# Tuning a nanobody against ClpS

The target is ClpS, the bacterial adapter protein of the ATP-dependent Clp protease. Nothing here is measured: every structure and outcome is a prediction.

Target sequence: MFTVMMHNDDYTTMEFVVEALITVFHKSPTEANRIMLHIHFKGSGMCGIYPYEVAETKVSKVREMSRKEGFPLRCSLEHA

Starting nanobody: EVQLVESGGGLVQPGGSLRLSCTTSTSLSSALFMGWYRQAPGKQRELVASIIFDRGTNYADSMKGRFTISRDNARNTVFLEMNNLTTEDTAVYYCNAVYDNDDDDLDDYWGQGTQVTVSS

Folding the sequences together gives this model.
């Protein structure tokens, strides 16, 4: 199982982060907002724990969404 | 432990206005986030308006400039002014506050909610 981490940067909007958490990671609006705040104030936040193949697919989807909007948002995988 | 108490809800006709208050038991000046959410029957709780420590105020697009969030740090109170209300605004409104903690995490607190009903 792998933890997907999302990392803070100076360019990606808070609204985009919340949208990604809801649409890709299926977070509720309140949970997405809390994770976004953790990313903003603590530098990173946990998006979820998945099998490797699922985690990689979700990271790729966030990267696709980010590139479309021109944001440098970064996700990483860590052993859970 | 932080306690949040909402007040100011009630029954109002379409086109009317209400002002909600949320009083906290601790200092607002130390909060990273203060926000108002609402939840209509059968729907998920949604963010309406917020104040973020280093970013200022934010509003959901669906509010269309009708709602205003503000704070009075001296009274430890956050307000939500709601104008030109419609039946779509009928919901329980919840105050939420988020604080930093020392364990590389955040503490969040919720009020019990105040009912707003918009009906002719």
């Amino acid at each position: 199982m792998f933890t997907v981490m999302m990392h803070n940067d100076d360019y990606t909007t808070m609204e985009f982060v919340v949208e990604a958490l809801i649409t890709v990671f299926h977070k509720s609006p309140t949970e997405a907002n809390r994770i976004m705040l953790h990313i903003h104030f603590k530098g990173s936040g946990m998006c979820g724990i998945y099998p490797y193949e699922v985690a990689e697919t979700k990271v790729s989807k966030v990267r696709e969404m980010s590139r479309k909007e021109g944001f440098p948002l970064r996700c990483s995988l860590e052993h859970a | 432990e932080v306690q949040l108490v909402e007040s100011g809800g009630g029954l109002v006709q379409p086109g009317g206005s209400l002002r909600l208050s949320c009083t906290t038991s601790t200092s607002l000046s130390s909060a990273l986030f203060m926000g108002w959410y609402r939840q209509a029957p059968g729907k998920q709780r949604e963010l309406v308006a917020s104040i973020i420590f280093d970013r200022g105020t934010n509003y959901a697009d669906s509010m269309k400039g009708r709602f205003t969030i503000s704070r009075d740090n001296a009274r430890n109170t956050v307000f939500l002014e709601m104008n030109n209300l419609t039946t779509e605004d009928t919901a329980v409104y919840y105050c939420n506050a988020v604080y930093d903690n020392d364990d590389d995490d955040l503490d969040d607190y919720w009020g019990q909610g105040t009912q707003v009903t918009v009906s002719s």

Residues are numbered sequentially along each chain, not by an antibody scheme. The nanobody sits on a helical face of ClpS. CDR1 and CDR2 gather around the target's Phe41, CDR3 runs along its Arg34, Leu37, His38 and Lys42, and the framework rests against its Pro29, Thr30 and Asn33.

Each variant is built on the running best, initially this design, and compared with it. Mutated residues always belong to the nanobody, and the residues they touch belong to ClpS.

## The loops along the helical face

The first variant has tyrosine in place of Phe33, arginine in place of Asn58 and tryptophan in place of Asp100. Phe33 packs against the target's Asn33 and Leu37, Asn58 grazes Glu15, and Asp100 forms a salt bridge with Lys42. With these installed, the nanobody is predicted to be a far inferior binder. No reliable pose emerges, so the loss cannot be traced to a particular contact.

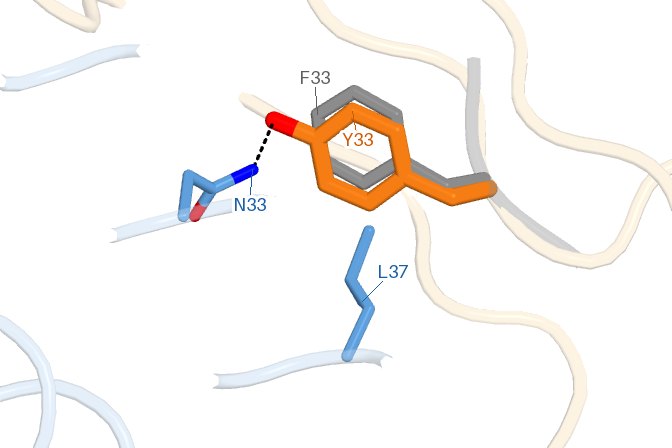
Tyrosine in place of Phe33 beside the target's Asn33 and Leu37, with the old side chain gray, the new one orange and target residues blue. These views use one predicted model apiece and draw its polar contacts as dashes; the text follows the consensus of the predictions, so the two can differ.

Next comes valine in place of Ile52, a CDR2 residue lying against the target's Met14 and Phe41. Introducing it should leave predicted binding about the same. Valine reaches both partners, suggesting that a slightly smaller branched hydrocarbon suffices. The starting design remains the running best.

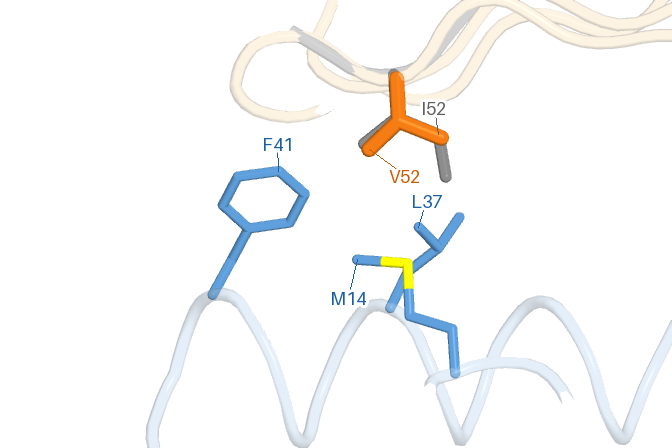
Valine in place of Ile52, with the target's Met14, Leu37 and Phe41.

Now take tyrosine in place of Leu32, lysine in place of Asn58 and asparagine in place of Asp100. The old residues respectively pack on Phe41, brush Glu15 and pair with Lys42. Predicted binding goes up, making this the running best. Tyr32 stays on Phe41, Lys58 forms a salt bridge with Glu15, and Asn100 hydrogen-bonds to Lys42, while the nanobody's Asp108 gains packing against Arg34. Aromatic contact and the new charge pair may both help, but their shares are unknown.

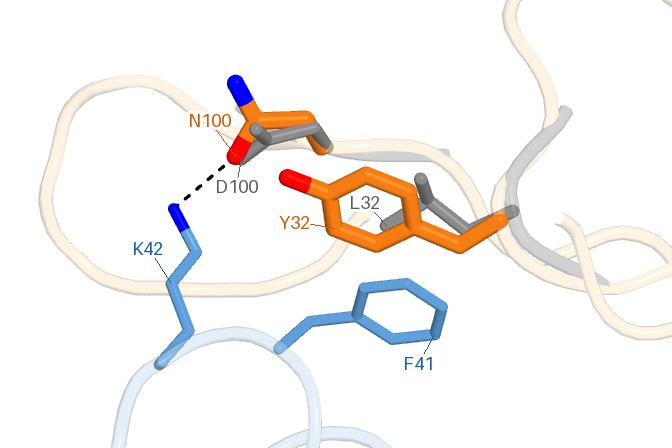
Tyrosine in place of Leu32 and asparagine in place of Asp100, with the target's Phe41 and Lys42.

Another variant has valine in place of Phe33, histidine in place of Asp104 and tryptophan in place of Leu106. Phe33 covers the target's Asn33 and Leu37, and Asp104 makes a backbone hydrogen bond to His38. Leu106 makes one to Arg34 and packs on Leu37 and His38. Predicted affinity sinks far below the running best, with no convincing pose. Shrinking one neighbor of Leu37 while enlarging another may spoil the fit.

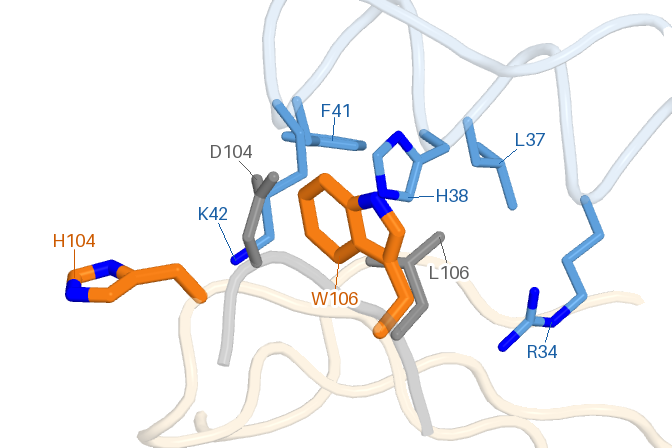
Tryptophan in place of Leu106 and histidine in place of Asp104, laid onto the earlier pose near the target's Arg34, Leu37 and His38.

## Around Phe41 and Met14

Consider isoleucine in place of Phe53, which packs on the target's Phe41 from CDR2. What happens to predicted binding is that it goes up, and this becomes the running best. Ile53 touches the same ring, so the contacts do not explain the gain. A compact branched side chain may simply fit more comfortably.

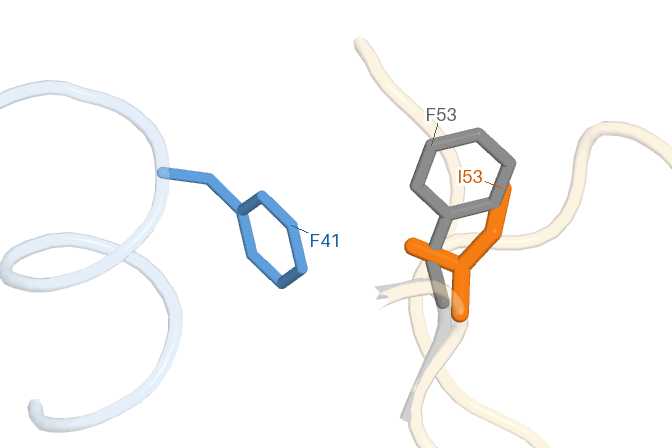
Isoleucine in place of Phe53, beside the target's Phe41.

The next variant carries lysine in place of Arg55, tryptophan in place of Lys58 and lysine in place of Asn100. The old residues contact Met14, Glu15 and Lys42, respectively. With these installed, the nanobody is expected to be a much poorer binder. Its pose is uncertain, but tryptophan cannot form the Glu15 salt bridge, and Lys100 could repel the target's Lys42.

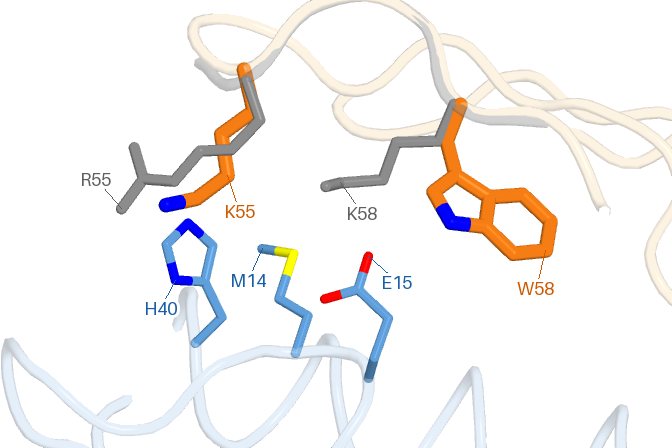
Lysine in place of Arg55 and tryptophan in place of Lys58, laid onto the earlier pose near the target's Met14, Glu15 and His40.

Now come leucine in place of Tyr32, tyrosine in place of Phe33 and glutamate in place of Asp108. Tyr32 lies on Phe41, Phe33 on the target's Asn33 and Leu37, and Asp108 packs and pairs with Arg34. Introducing the three lowers predicted binding. Leu32 and Glu108 keep those contacts, and Tyr33 hydrogen-bonds to Asn33 while still touching Leu37. The cause is unclear, but an added hydrogen bond evidently guarantees no overall gain.

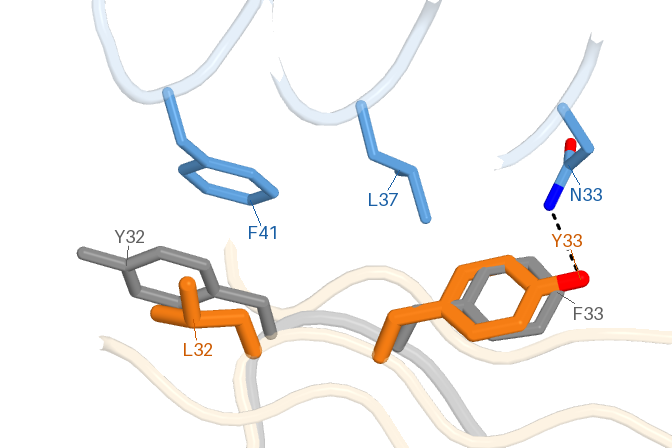
Tyrosine in place of Phe33 and leucine in place of Tyr32, with the target's Asn33, Leu37 and Phe41.

## CDR2 and CDR3 along the stretch from Arg34 to Lys42

One variant pairs methionine in place of Asp54 with threonine in place of Asp104. Asp54 hydrogen-bonds to His40 and packs on His40 and Phe41, while Asp104 bonds to His38 through the backbone. Computed binding goes down sharply. Thr104 keeps its bond, but Met54 makes no stable contact, and the nanobody's Asn101 loses its backbone bond to Lys42. Losing the polar link to His40 is a plausible cause.

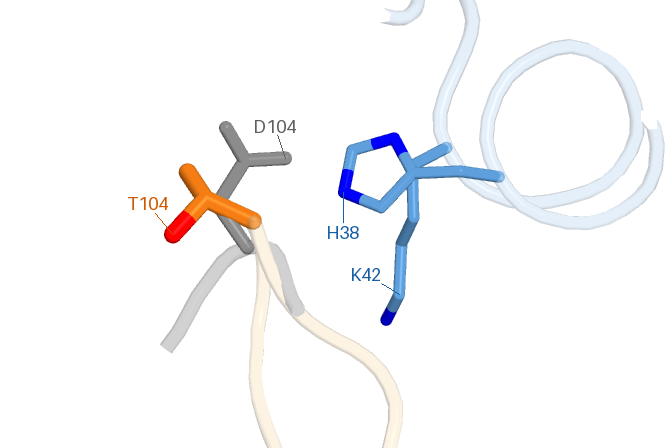
Threonine in place of Asp104, with the target's His38 and Lys42.

Next are valine in place of Ile52, glutamate in place of Asn100 and valine in place of Asp104. The old residues pack on Met14 and Phe41, bond to Lys42 and bond to His38, respectively. Predicted affinity falls far below the running best, and no dependable pose is found. Since Val52 alone was tolerated earlier, suspicion falls on the CDR3 mutations.

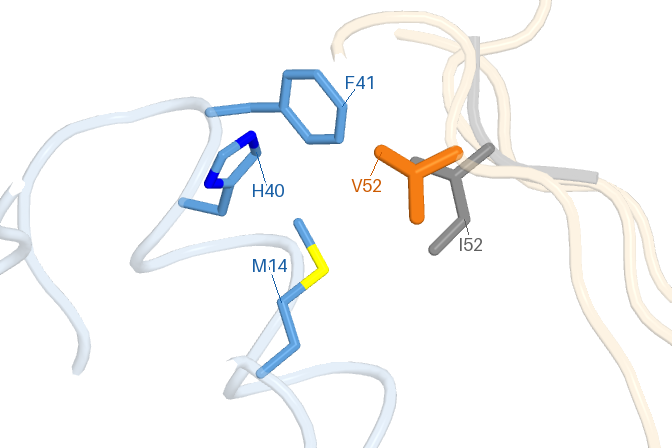
Valine in place of Ile52, with the target's Met14, His40 and Phe41.

Take glutamine alone in place of Ile52, the neighbor of Met14 and Phe41. What happens to modelled binding is that it drops steeply. Gln52 still touches both residues, but probably buries a polar amide against a greasy surface. Set beside the valine result, this suggests that hydrophobic character matters more here than exact size.

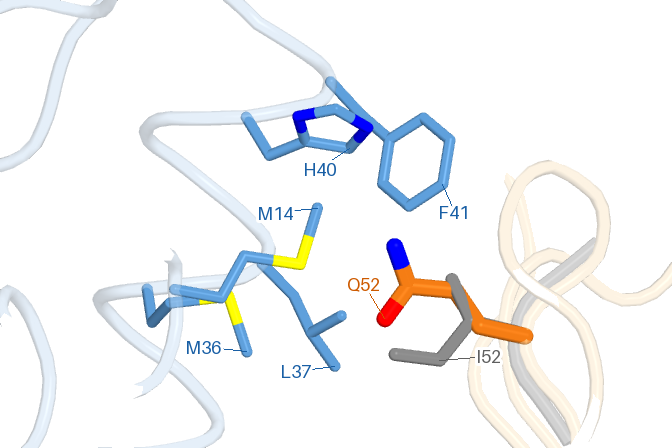
Glutamine in place of Ile52, with target residues including Met14, Leu37 and Phe41.

Another pairing is aspartate in place of Asn100, which bonds to Lys42, and tryptophan in place of Leu106. That leucine now packs on Leu37, His38 and Lys42, besides its backbone bond to Arg34. With both installed, the nanobody is predicted to be a far weaker binder, and it lacks a settled pose. Asp100 was compatible with the starting pose, so the bulky tryptophan is the likelier culprit.

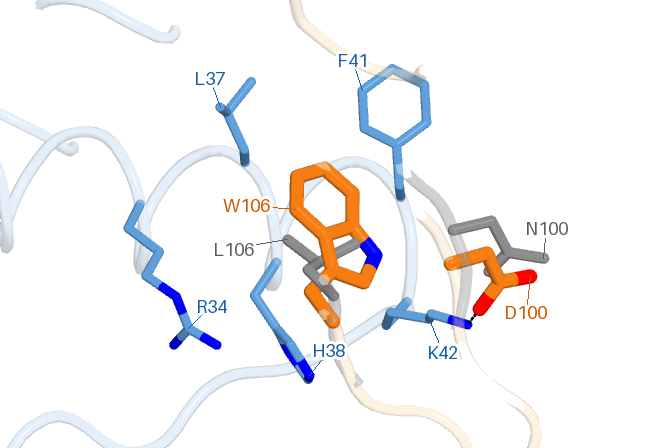
Tryptophan in place of Leu106 and aspartate in place of Asn100, with the target's Arg34, Leu37, His38 and Lys42.

Now consider tyrosine in place of both Ile52 and Asp54, with glutamate in place of Asp107. The first two flank Phe41, also reaching Met14 and His40 respectively, whereas Asp107 has no lasting contact. Introducing these greatly lowers predicted binding. No trustworthy pose results, perhaps because two large rings crowd CDR2.

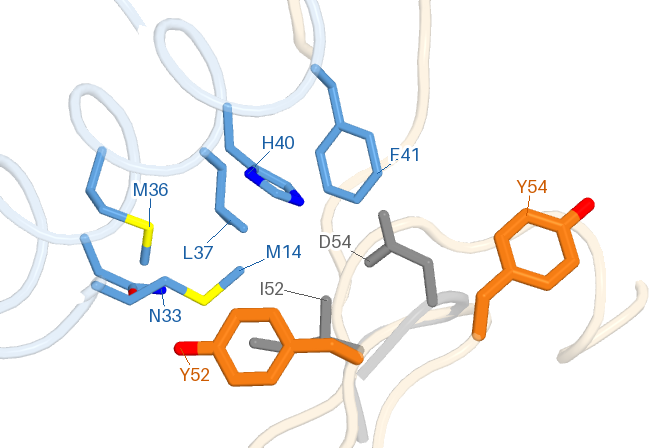
Tyrosine in place of Ile52 and of Asp54, with target residues including Met14, His40 and Phe41.

Within CDR3 come proline in place of Asn101, glutamate in place of Asp104 and arginine in place of Asp108. The first two positions make backbone bonds to Lys42 and His38, and Asp108 pairs with Arg34. Predicted binding goes far down, leaving the pose unresolved. Proline could distort the loop, and Arg108 would set a positive charge against the target's own arginine.

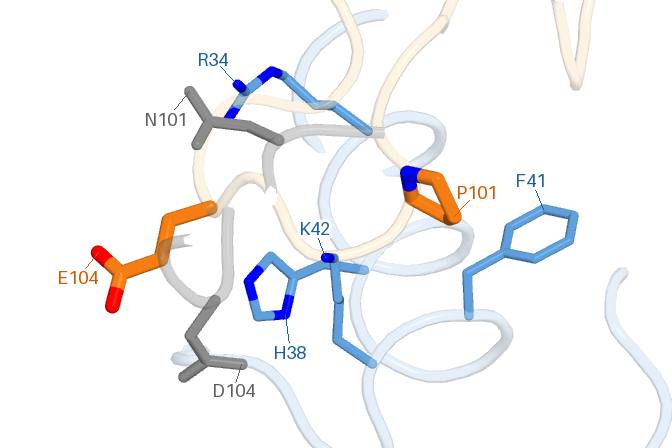
Proline in place of Asn101 and glutamate in place of Asp104, laid onto the earlier pose near the target's His38 and Lys42.

## The contacts from Met14 across to Leu37

The next variant has leucine in place of Asp54, the partner of His40 and Phe41, and isoleucine in place of Val98, which packs on Leu37. Its predicted affinity sinks well below the running best. Leu54 holds no consistent contact, and Ile98 only skims the target's Asn33 and Leu37. As with methionine, a hydrophobic residue at 54 cannot supply the hydrogen bond to His40, which may explain the loss.

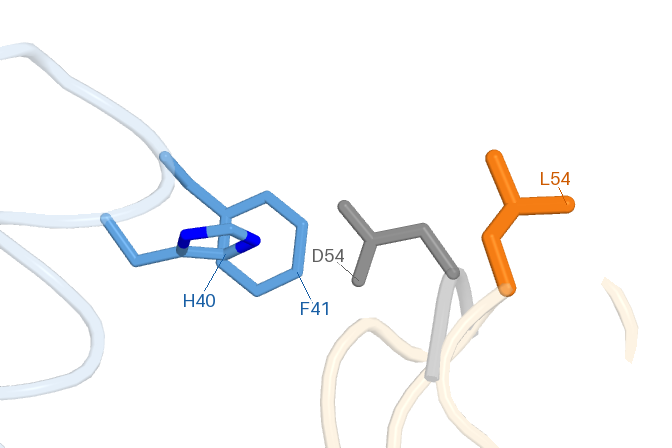
Leucine in place of Asp54, with the target's His40 and Phe41.

Then come threonine in place of Ile52, serine in place of Arg55 and glycine in place of Leu106. Ile52 and Arg55 both rest on Met14, Ile52 also meets Phe41, and Leu106 spans Arg34, Leu37, His38 and Lys42. What happens to predicted binding is that it plunges, with no credible pose. All three side chains shrink, probably removing too much packing surface.

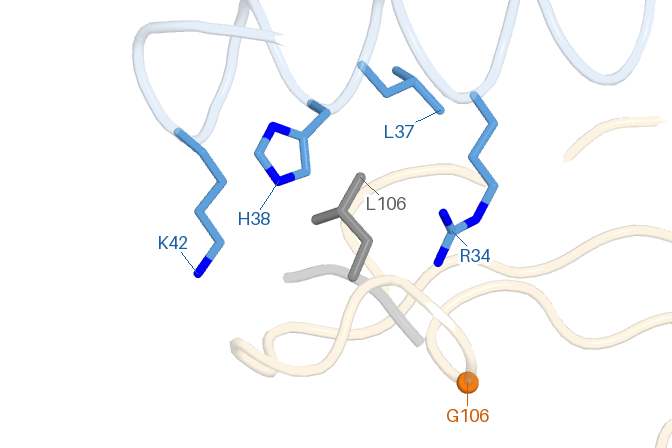
Glycine in place of Leu106, laid onto the earlier pose near the target's Arg34, Leu37, His38 and Lys42.

Another variant combines proline in place of Ile52, arginine in place of Asp54 and alanine in place of Asn101. The old residues engage Met14 and Phe41, His40 and Phe41, and Lys42, respectively. With these installed, the nanobody is expected to be a far inferior binder. The pose is again undetermined, though proline and a charge reversal could both disrupt CDR2.

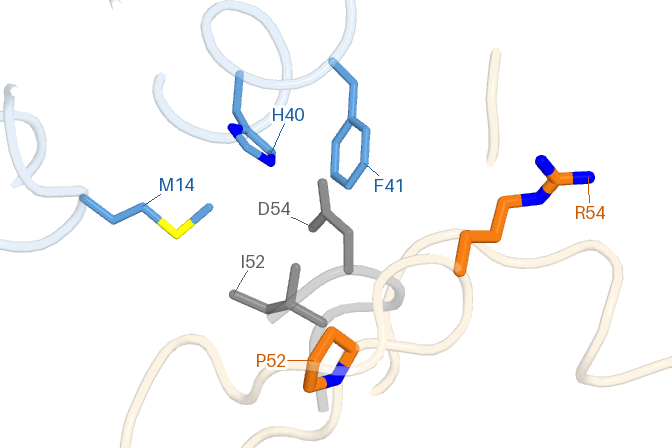
Arginine in place of Asp54 and proline in place of Ile52, laid onto the earlier pose near the target's Met14, His40 and Phe41.

Now take histidine in place of Tyr32, which lies on Phe41, and arginine in place of Lys58, which pairs with Glu15. Introducing them lowers predicted binding. His32 still meets Phe41, while Arg58 keeps the salt bridge and adds packing on Met14. The contacts offer no clear cause, although both variants that replace Tyr32 fare worse, hinting that its larger ring helps.

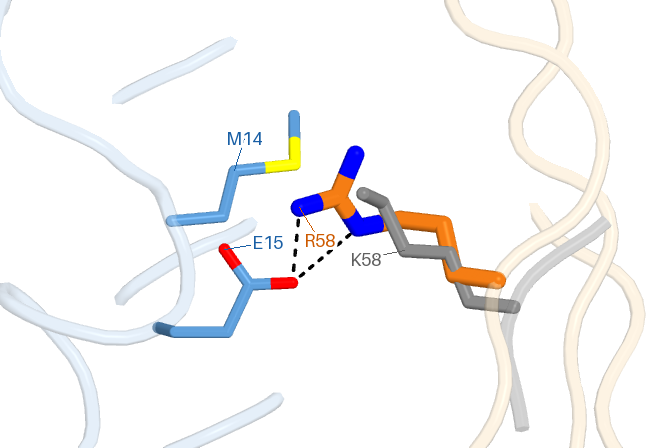
Arginine in place of Lys58, with the target's Met14 and Glu15.

Consider isoleucine in place of Val98, which packs on Leu37, with glutamate in place of Asp108, which packs and pairs with Arg34. Predicted binding goes up, and this becomes the running best. Ile98 packs on Leu37, and Glu108 keeps the salt bridge without the packing. Each is one carbon larger and may reach its partner better, though neither is tested alone. Both appeared earlier in losing variants, so a losing combination need not condemn each of its mutations.

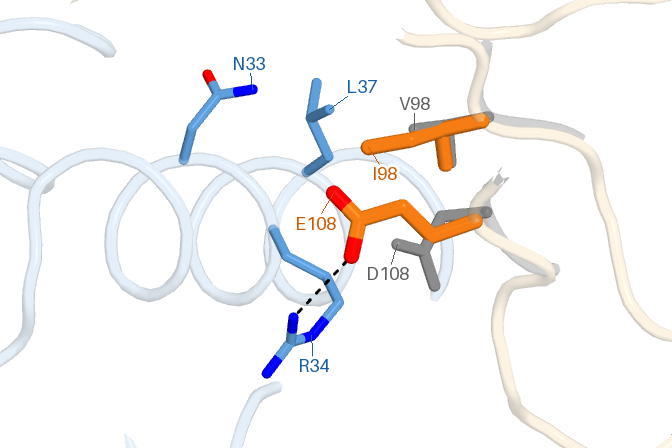
Isoleucine in place of Val98 and glutamate in place of Asp108, with the target's Asn33, Arg34 and Leu37.

## What ClpS wants from a binder

That last variant is the overall best, predicted to bind far better than the start and with a confidently modelled interface. It carries forward Tyr32, Ile53, Lys58, Ile98, Asn100 and Glu108.

Final nanobody: EVQLVESGGGLVQPGGSLRLSCTTSTSLSSAYFMGWYRQAPGKQRELVASIIIDRGTKYADSMKGRFTISRDNARNTVFLEMNNLTTEDTAVYYCNAIYNNDDDDLDEYWGQGTQVTVSS

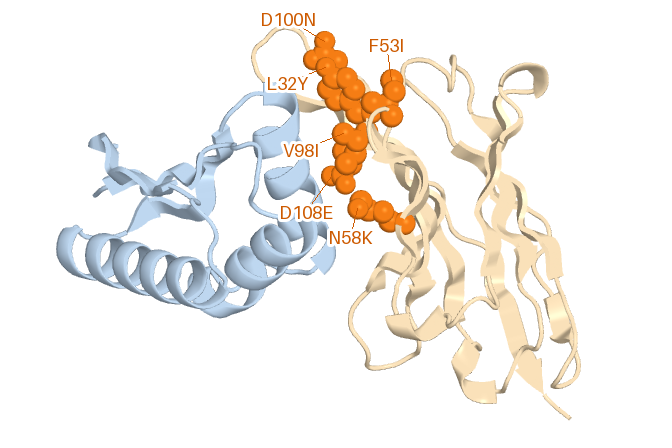
The final complex, with the target pale blue, the nanobody pale orange and side chains that differ from the start as orange spheres.

The predictions favor well-fitted hydrophobic packing on the target's Met14, Leu37 and Phe41. On the nanobody, that means isoleucine or valine at 52 and isoleucine at 53, the choices supported by single mutations. Evidence from combinations points to tyrosine at 32, phenylalanine at 33, isoleucine at 98 and leucine at 106.

Around that core, they favor complementary polar partners: Asp54 for the target's His40, Lys58 for Glu15, Asn100 for Lys42 and an acid at 108 for Arg34. The best design also retains the backbone bonds at 101 and 104, Arg55 against Met14, and the framework contacts of Tyr37, Gln44, Arg45 and Trp110.

The clearest thing to avoid is glutamine at 52. With less certainty, since these come only in combinations, the predictions also disfavor replacing Asp54, putting tryptophan or glycine at 106, adding proline at loop contacts, and facing the target's Arg34 or Lys42 with a positive charge.